The target, a DUF3077 domain-containing protein from Pseudomonas: MSDVFSLNGISLPDLIRTNMANHLACLGRVADLPALDLAQERAEGFVEGVQAARALTPATIEALFIAVDVAATMRREELMP

The starting design, a 75-residue minibinder: SSEEEDRRIEAEGLFRRILSKFKTLKQPPSERAVANLTDHANKYLTKYGRVNPEHKEKVKEIKAKTAEIEARLLA

The predicted pose of the binder on its target:
Amino acid sequence: MSDVFSLNGISLPDLIRTNMANHLACLGRVADLPALDLAQERAEGFVEGVQAARALTPATIEALFIAVDVAATMRREELMP
Amino acid sequence: SSEEEDRRIEAEGLFRRILSKFKTLKQPPSERAVANLTDHANKYLTKYGRVNPEHKEKVKEIKAKTAEIEARLLA
Repeated sequence: MSDVFSLNGISLPDLIRTNMANHLACLGRVADLPALDLAQERAEGFVEGVQAARALTPATIEALFIAVDVAATMRREELMP
Repeated sequence: SSEEEDRRIEAEGLFRRILSKFKTLKQPPSERAVANLTDHANKYLTKYGRVNPEHKEKVKEIKAKTAEIEARLLA
């Protein structure tokens, strides 16, 4: 039983943390650049939805956007010819 | 105030994403990528255009360049 997602939502509610983890994992495993672009838009759309719901502080929202950007950038470099 | 700081953080975050999306735009870009960038730029100008004049002008420039790209895709 991993404690990465279960109890340590210090800044994130459990469902938001689970959804973010799924989006970040998807970014890490897409097979090509078009799939990466789509996965990144989906992850950003989720964070934008959370932002609109006012569920988290702006600082936390920015941290989530940065996490998406970092994951997407890392995968993009892996996929670049 | 706290509200002003929150607004500044939100504006800076959206500006950073606009710059990143423009910098990483593929050649040629998809219609989805162009539309997404335009939507982000419009959101910035509408909601945060008074926060930072230099960023406002840069977002306007990006929006204009994005519109030129879109026009070429539709031609």

The site lay on the target's helices and was strongly acidic, lined by Asp37, Glu41, Glu44, Glu48, Glu62 and Asp69, with Pro58 and Phe65 offering nonpolar surface. On the binder's first helix, Asp6, Ile9 and Glu10 gathered around target Pro58, while Arg17 rested on target Phe65. Binder Arg16, Lys21 and Lys26, along with Arg32 and His40 on the second helix, met the acidic side chains.

All structures and outcomes here were computed rather than measured, with each effect judged from a predicted interface. Every trial made one substitution in the baseline, meaning the best binder design so far.

In the first trial, Lys21Met gave a large predicted regression from the baseline. The lysine had formed a salt bridge with target Glu44, and with methionine the binder could no longer be placed reliably on the target. Methionine has a similar length but no charge, which suggests that the positive tip mattered.

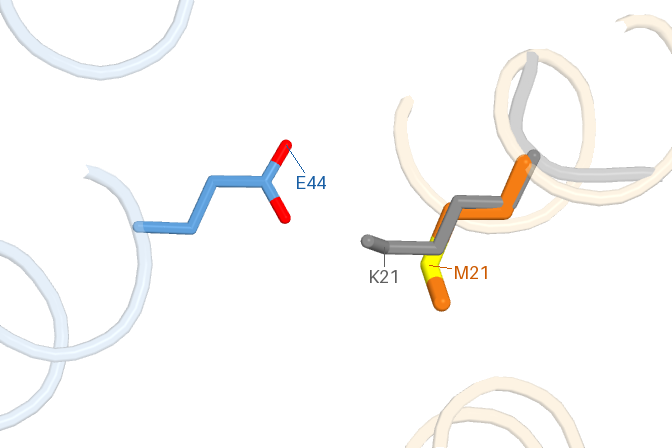
Lys21Met beside target Glu44, with the old side chain in gray, the new one in orange and the target's residues in blue. Here and below, any dashes link polar atoms that lie close in one sampled model; the text goes by what most predictions agree on, which may be fewer bonds.

In the Lys26Tyr variant, the modelled interaction was greatly weakened. Lys26, at the end of the binder's first helix, had paired with target Asp37. A neutral, bulky tyrosine cannot supply that attraction, which may be why no dependable binding arrangement emerged.

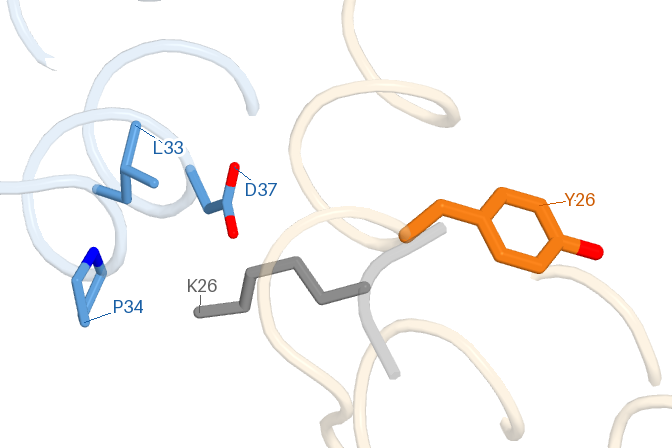
Lys26Tyr with target Leu33, Pro34 and Asp37.

Lys21His made the binder far inferior to the baseline in predicted binding. Histidine is shorter than lysine and mostly uncharged at neutral pH, so it is a poor salt-bridge partner for target Glu44. As with methionine, the binder's placement became uncertain, again pointing to a need for charge.

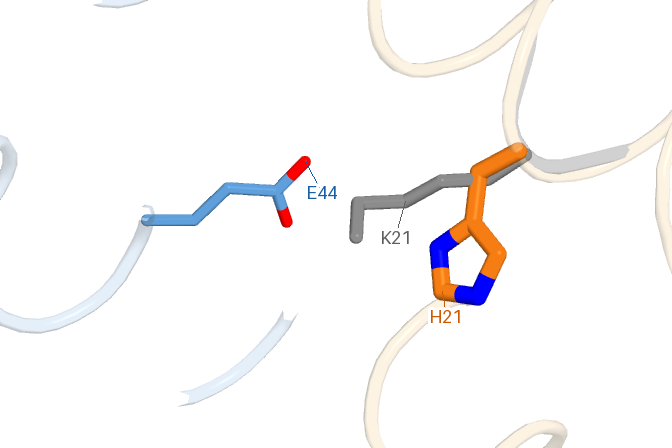
Lys21His beside target Glu44.

Arg16Gly brought a steep computed regression. From the binder's first helix, the arginine had bridged to target Glu62 and Asp69, and without it no convincing complex was predicted. Glycine both removes the side chain and tends to destabilize helices, so either effect could have contributed.

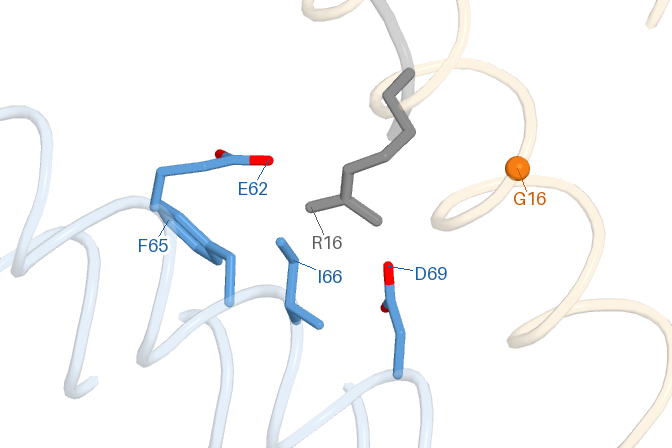
Arg16Gly with target Glu62, Phe65, Ile66 and Asp69.

With Arg16Tyr, the predicted interaction was roughly preserved. The binder sat differently, and the salt bridges gave way to tyrosine packing against target Pro58 and Phe65. A large side chain could apparently serve here without a charge, though in another arrangement. The starting design remained the baseline.

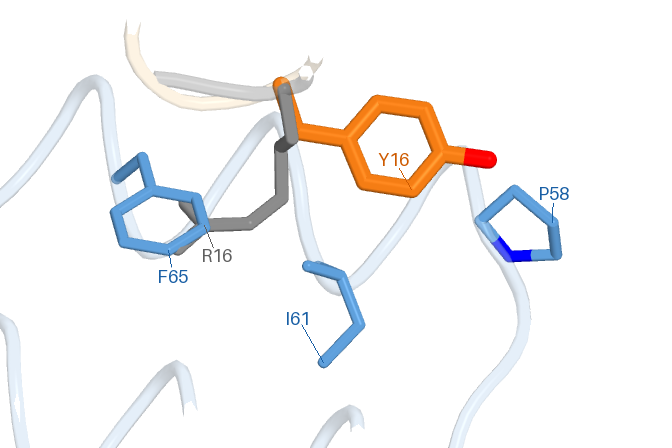
Arg16Tyr with target Pro58, Ile61 and Phe65.

Asp6Ile left the binder far below the baseline in modelled binding. The aspartate, early in the first helix, had lain against target Pro58, whereas the variant had no well-defined position on the target. Isoleucine might seem a natural partner for a proline ring, so the contact alone did not explain this result.

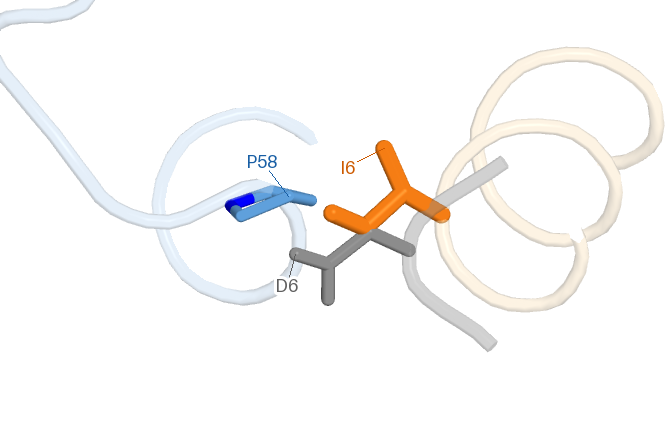
Asp6Ile beside target Pro58.

Lys56Tyr was a predicted improvement and was carried forward. Neither side chain at this position on the binder's third helix kept a consistent contact with the target. An indirect effect on the binder's fold is possible, but the contacts offered no explanation.

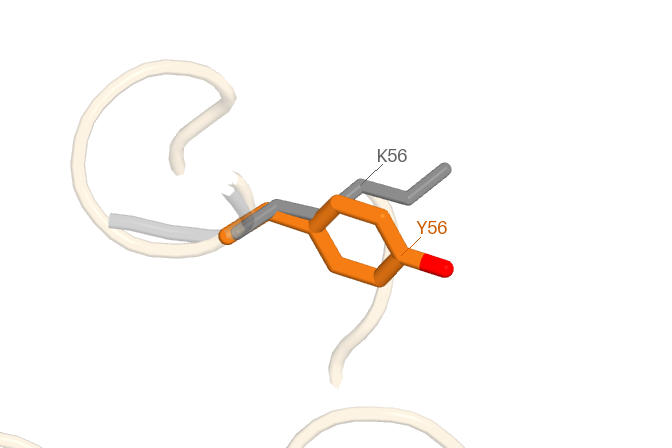
Lys56Tyr, with no target residue near enough to be drawn.

In the Pro28Asn variant, the computed interaction was greatly strengthened, and the substitution joined Lys56Tyr in the baseline. The proline, in the loop between the binder's first two helices, had made no lasting target contact, while asparagine just grazed target Leu33 and Arg76. Such light contact seems too little for the gain, and releasing proline's constraint on the backbone may also have helped.

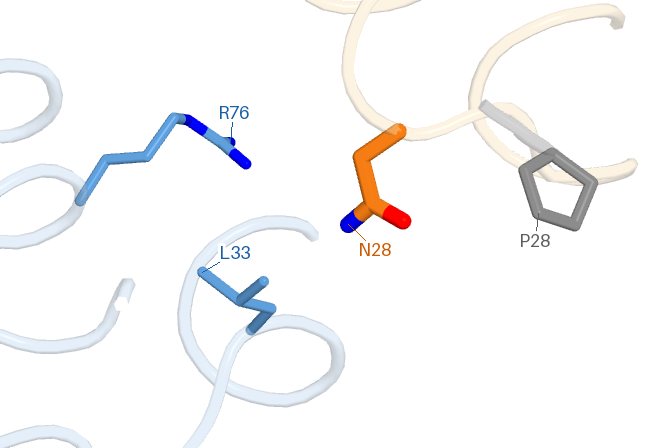
Pro28Asn with target Leu33 and Arg76.

Arg32Val produced a large predicted regression. On the binder's second helix, the arginine had both lain against target Glu41 and formed a salt bridge with it. Valine hardly reached that residue, so the loss of length and charge probably accounted for the decline.

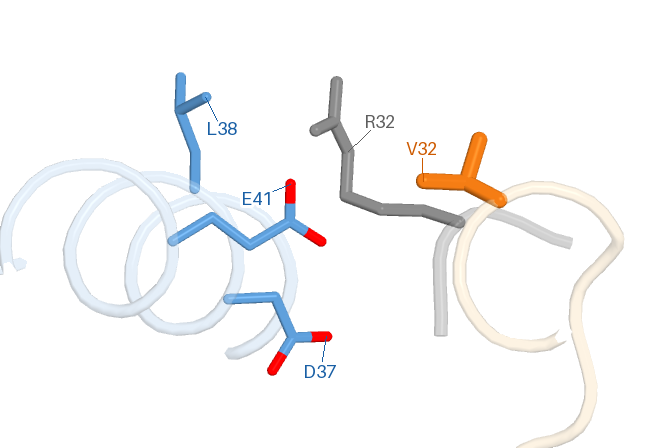
Arg32Val with target Asp37, Leu38 and Glu41.

His40Leu made the binder superior to the baseline in predicted binding, and it was kept. The histidine on the second helix had hydrogen-bonded to target Glu48, which leucine only brushed. Meanwhile, binder Arg17 exchanged a salt bridge with target Glu62 for one with Glu48, binder Arg16 gained packing against target Ile66, and binder Ser20 gained a hydrogen bond to target Asp69. Removing histidine may have freed Glu48 for a charged partner, a reminder to look beyond the substituted residue.

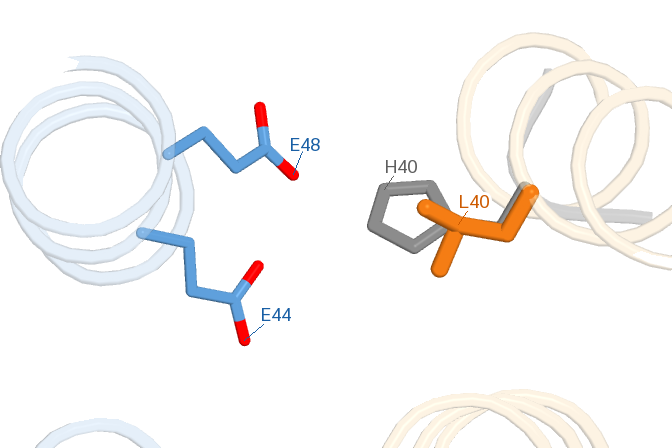
His40Leu with target Glu44 and Glu48.

With Arg17Leu, the modelled interaction was severely weakened. This first-helix arginine had paired with target Glu48 while lying against target Phe65. Leucine could in principle provide the nonpolar contact but not the charge, and the variant found no reliable placement.

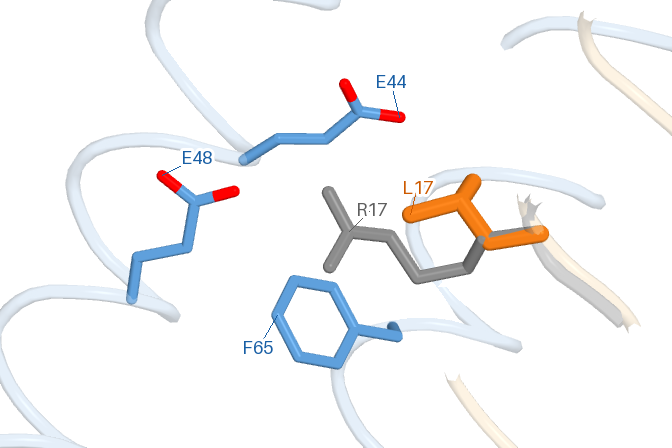
Arg17Leu with target Glu44, Glu48 and Phe65.

Glu10Tyr left the binder inferior to the baseline in computed binding. On the first helix, tyrosine retained the glutamate's contact with target Pro58 and added packing against target Gln51. Touching more of the target was therefore not enough, and these contacts did not reveal the cause of the decline.

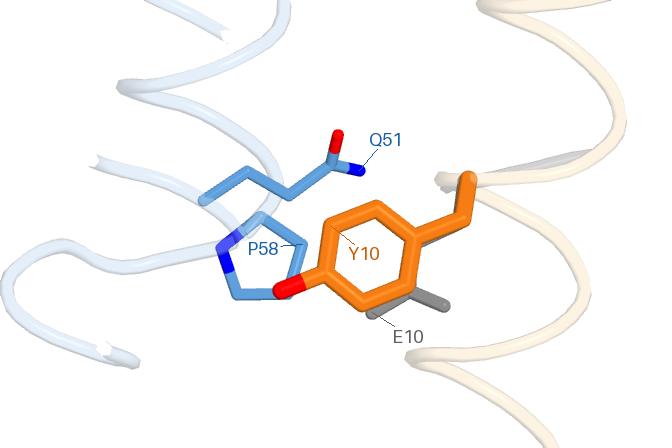
Glu10Tyr with target Gln51 and Pro58.

Arg16Gly, tried on the updated baseline, was again a large predicted regression. It removed the salt bridges to target Glu62 and Asp69 as well as the newer packing on Ile66, and the complex became uncertain. The substitutions kept in the meantime evidently could not compensate.

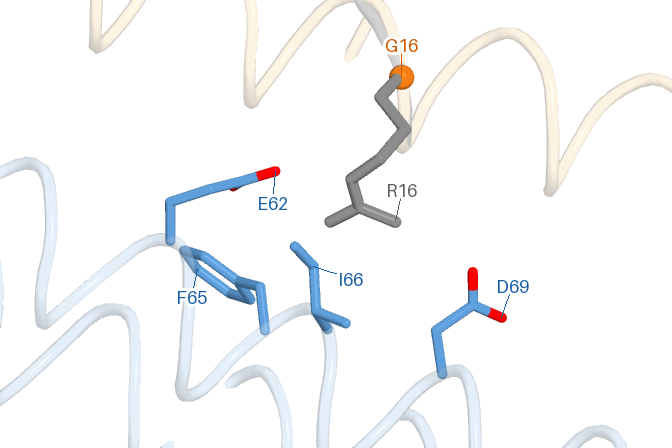
Arg16Gly with target Glu62, Phe65, Ile66 and Asp69.

In the Glu10Asp variant, the predicted interaction was much weaker. Aspartate formed a salt bridge with target Arg54 in place of the packing on Pro58. Binder Arg16 also lost its contact with target Ile66, and binder Ser20 its hydrogen bond to target Asp69. Shortening the side chain by one carbon may thus have favored a local pairing that disturbed the rest of the helix's fit.

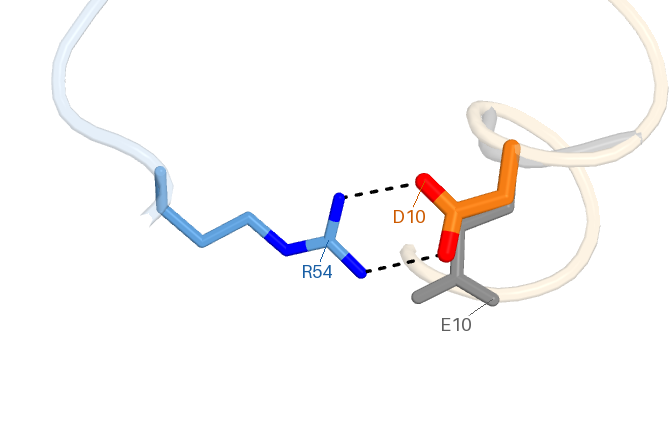
Glu10Asp beside target Arg54.

Thr24Glu put the binder below the baseline in modelled binding. The threonine, late in the first helix, had lightly touched target Arg76, but glutamate found no steady partner despite its complementary charge. Contacts from binder Ser20 to target Asp69 and from binder Asn36 to target Glu41 also disappeared. Repulsion from the largely acidic site is a plausible cause.

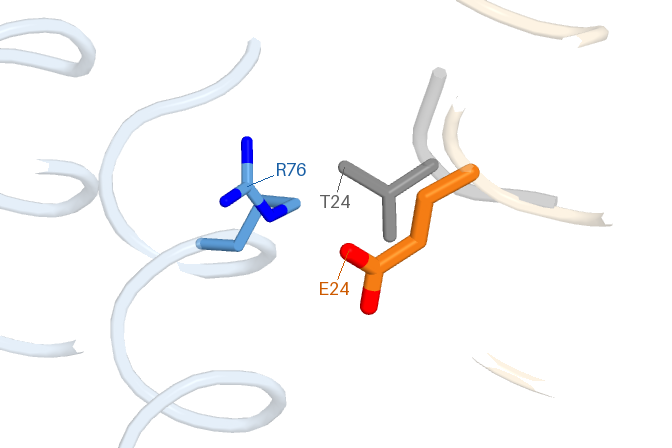
Thr24Glu beside target Arg76.

Asn28Met caused a large computed regression. The loop asparagine's faint contacts with target Leu33 and Arg76 gave way to a binder with no trustworthy placement. Since methionine also lacks proline's constraint, the earlier gain probably depended on something more specific, such as asparagine's small polar side chain or its ease in forming turns.

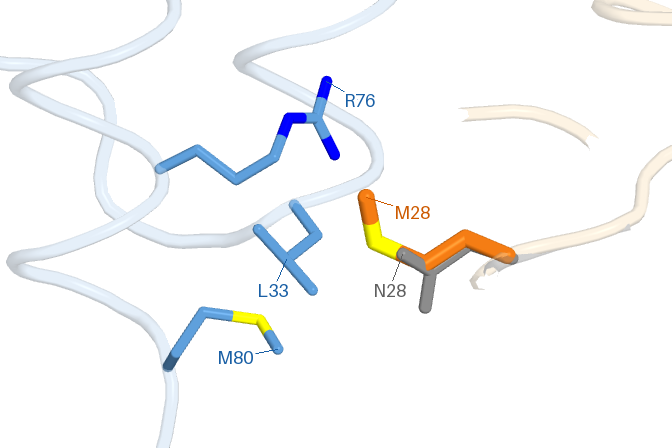
Asn28Met with target Leu33, Arg76 and Met80.

With Arg17Lys, the predicted interaction was weakened. Lysine still paired with target Glu48 and lay against Phe65, and it added packing and a salt bridge with target Glu44, but the binder sat differently. The decline was milder than with leucine, suggesting that charge did part of the job and that arginine's reach or broad, flat tip also counted.

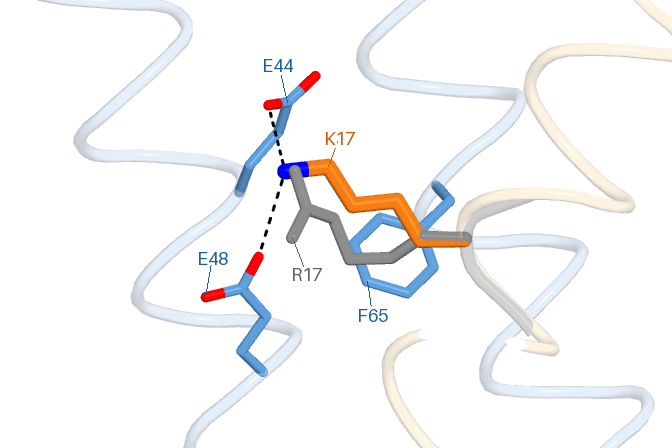
Arg17Lys with target Glu44, Glu48 and Phe65.

Asn36Ser left the binder on par with the baseline in expected binding and was not kept. On the second helix, asparagine's packing against target Glu41 became a hydrogen bond from serine. Binder Arg32 lost its packing and salt bridge with that glutamate, while binder Lys21 gained a salt bridge to it, so the changes appeared to balance.

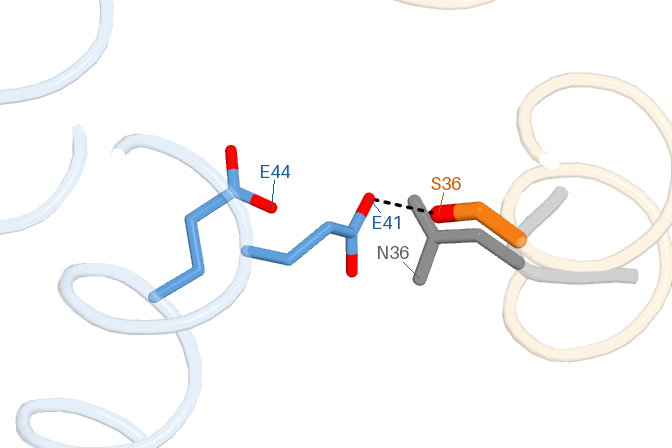
Asn36Ser with target Glu41 and Glu44.

Lys43Arg gave essentially no predicted change and was not carried forward. The second-helix lysine had only skimmed target Gln51, whereas arginine formed a salt bridge with target Glu48. That glutamate was already paired with binder Arg17, which may be why another partner added little.

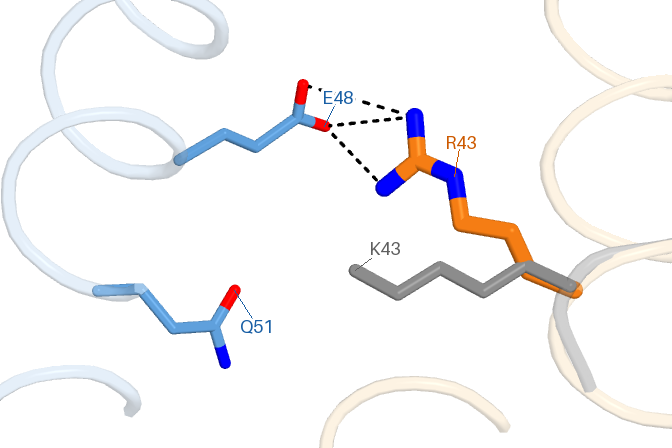
Lys43Arg with target Glu48 and Gln51.

The best design combined Pro28Asn, His40Leu and Lys56Tyr and had a confidently predicted interface, computed to be far better than that of the start: SSEEEDRRIEAEGLFRRILSKFKTLKQNPSERAVANLTDLANKYLTKYGRVNPEHYEKVKEIKAKTAEIEARLLA

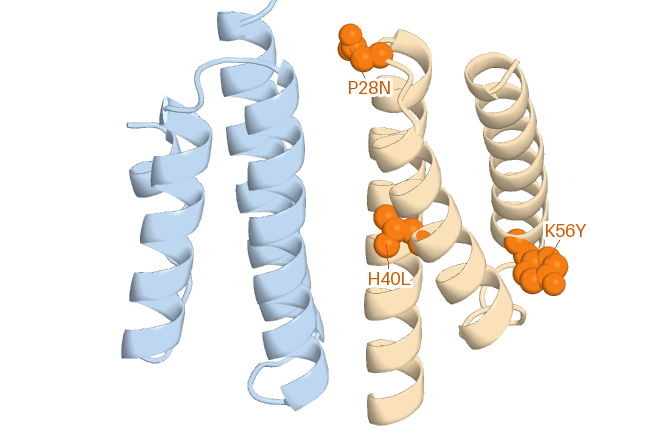
The whole final complex, with the target in pale blue, the binder in pale orange and the side chains that differ from the start as orange spheres.

Against this target, the predictions favored long, positively charged side chains facing the acidic helices. Binder Arg16 met target Glu62, Asp69 and Ile66; binder Arg17 met target Glu48 and Phe65; and binder Lys21 and Arg32 paired with target Glu44 and Glu41, respectively. Small polar residues supported them, with binder Ser20 at target Asp69 and binder Asn36, or serine in its place, at target Glu41. Binder Asp6, Ile9 and Glu10 covered target Pro58. Elsewhere on the binder, the predictions preferred asparagine at 28, leucine at 40 and, for unclear reasons, tyrosine at 56. Lysine was preferred to tyrosine at 26, although it was not among the final design's main contacts.

The predictions disfavored removing the charge at binder positions 17, 21 or 32, and placing isoleucine at 6, tyrosine at 10, glutamate at 24 or methionine at 28. Position 16 tolerated tyrosine in a different arrangement, but not glycine. Even the conservative Glu10Asp and Arg17Lys lost ground despite making new salt bridges, so a new contact was best judged by what happened to the rest of the interface.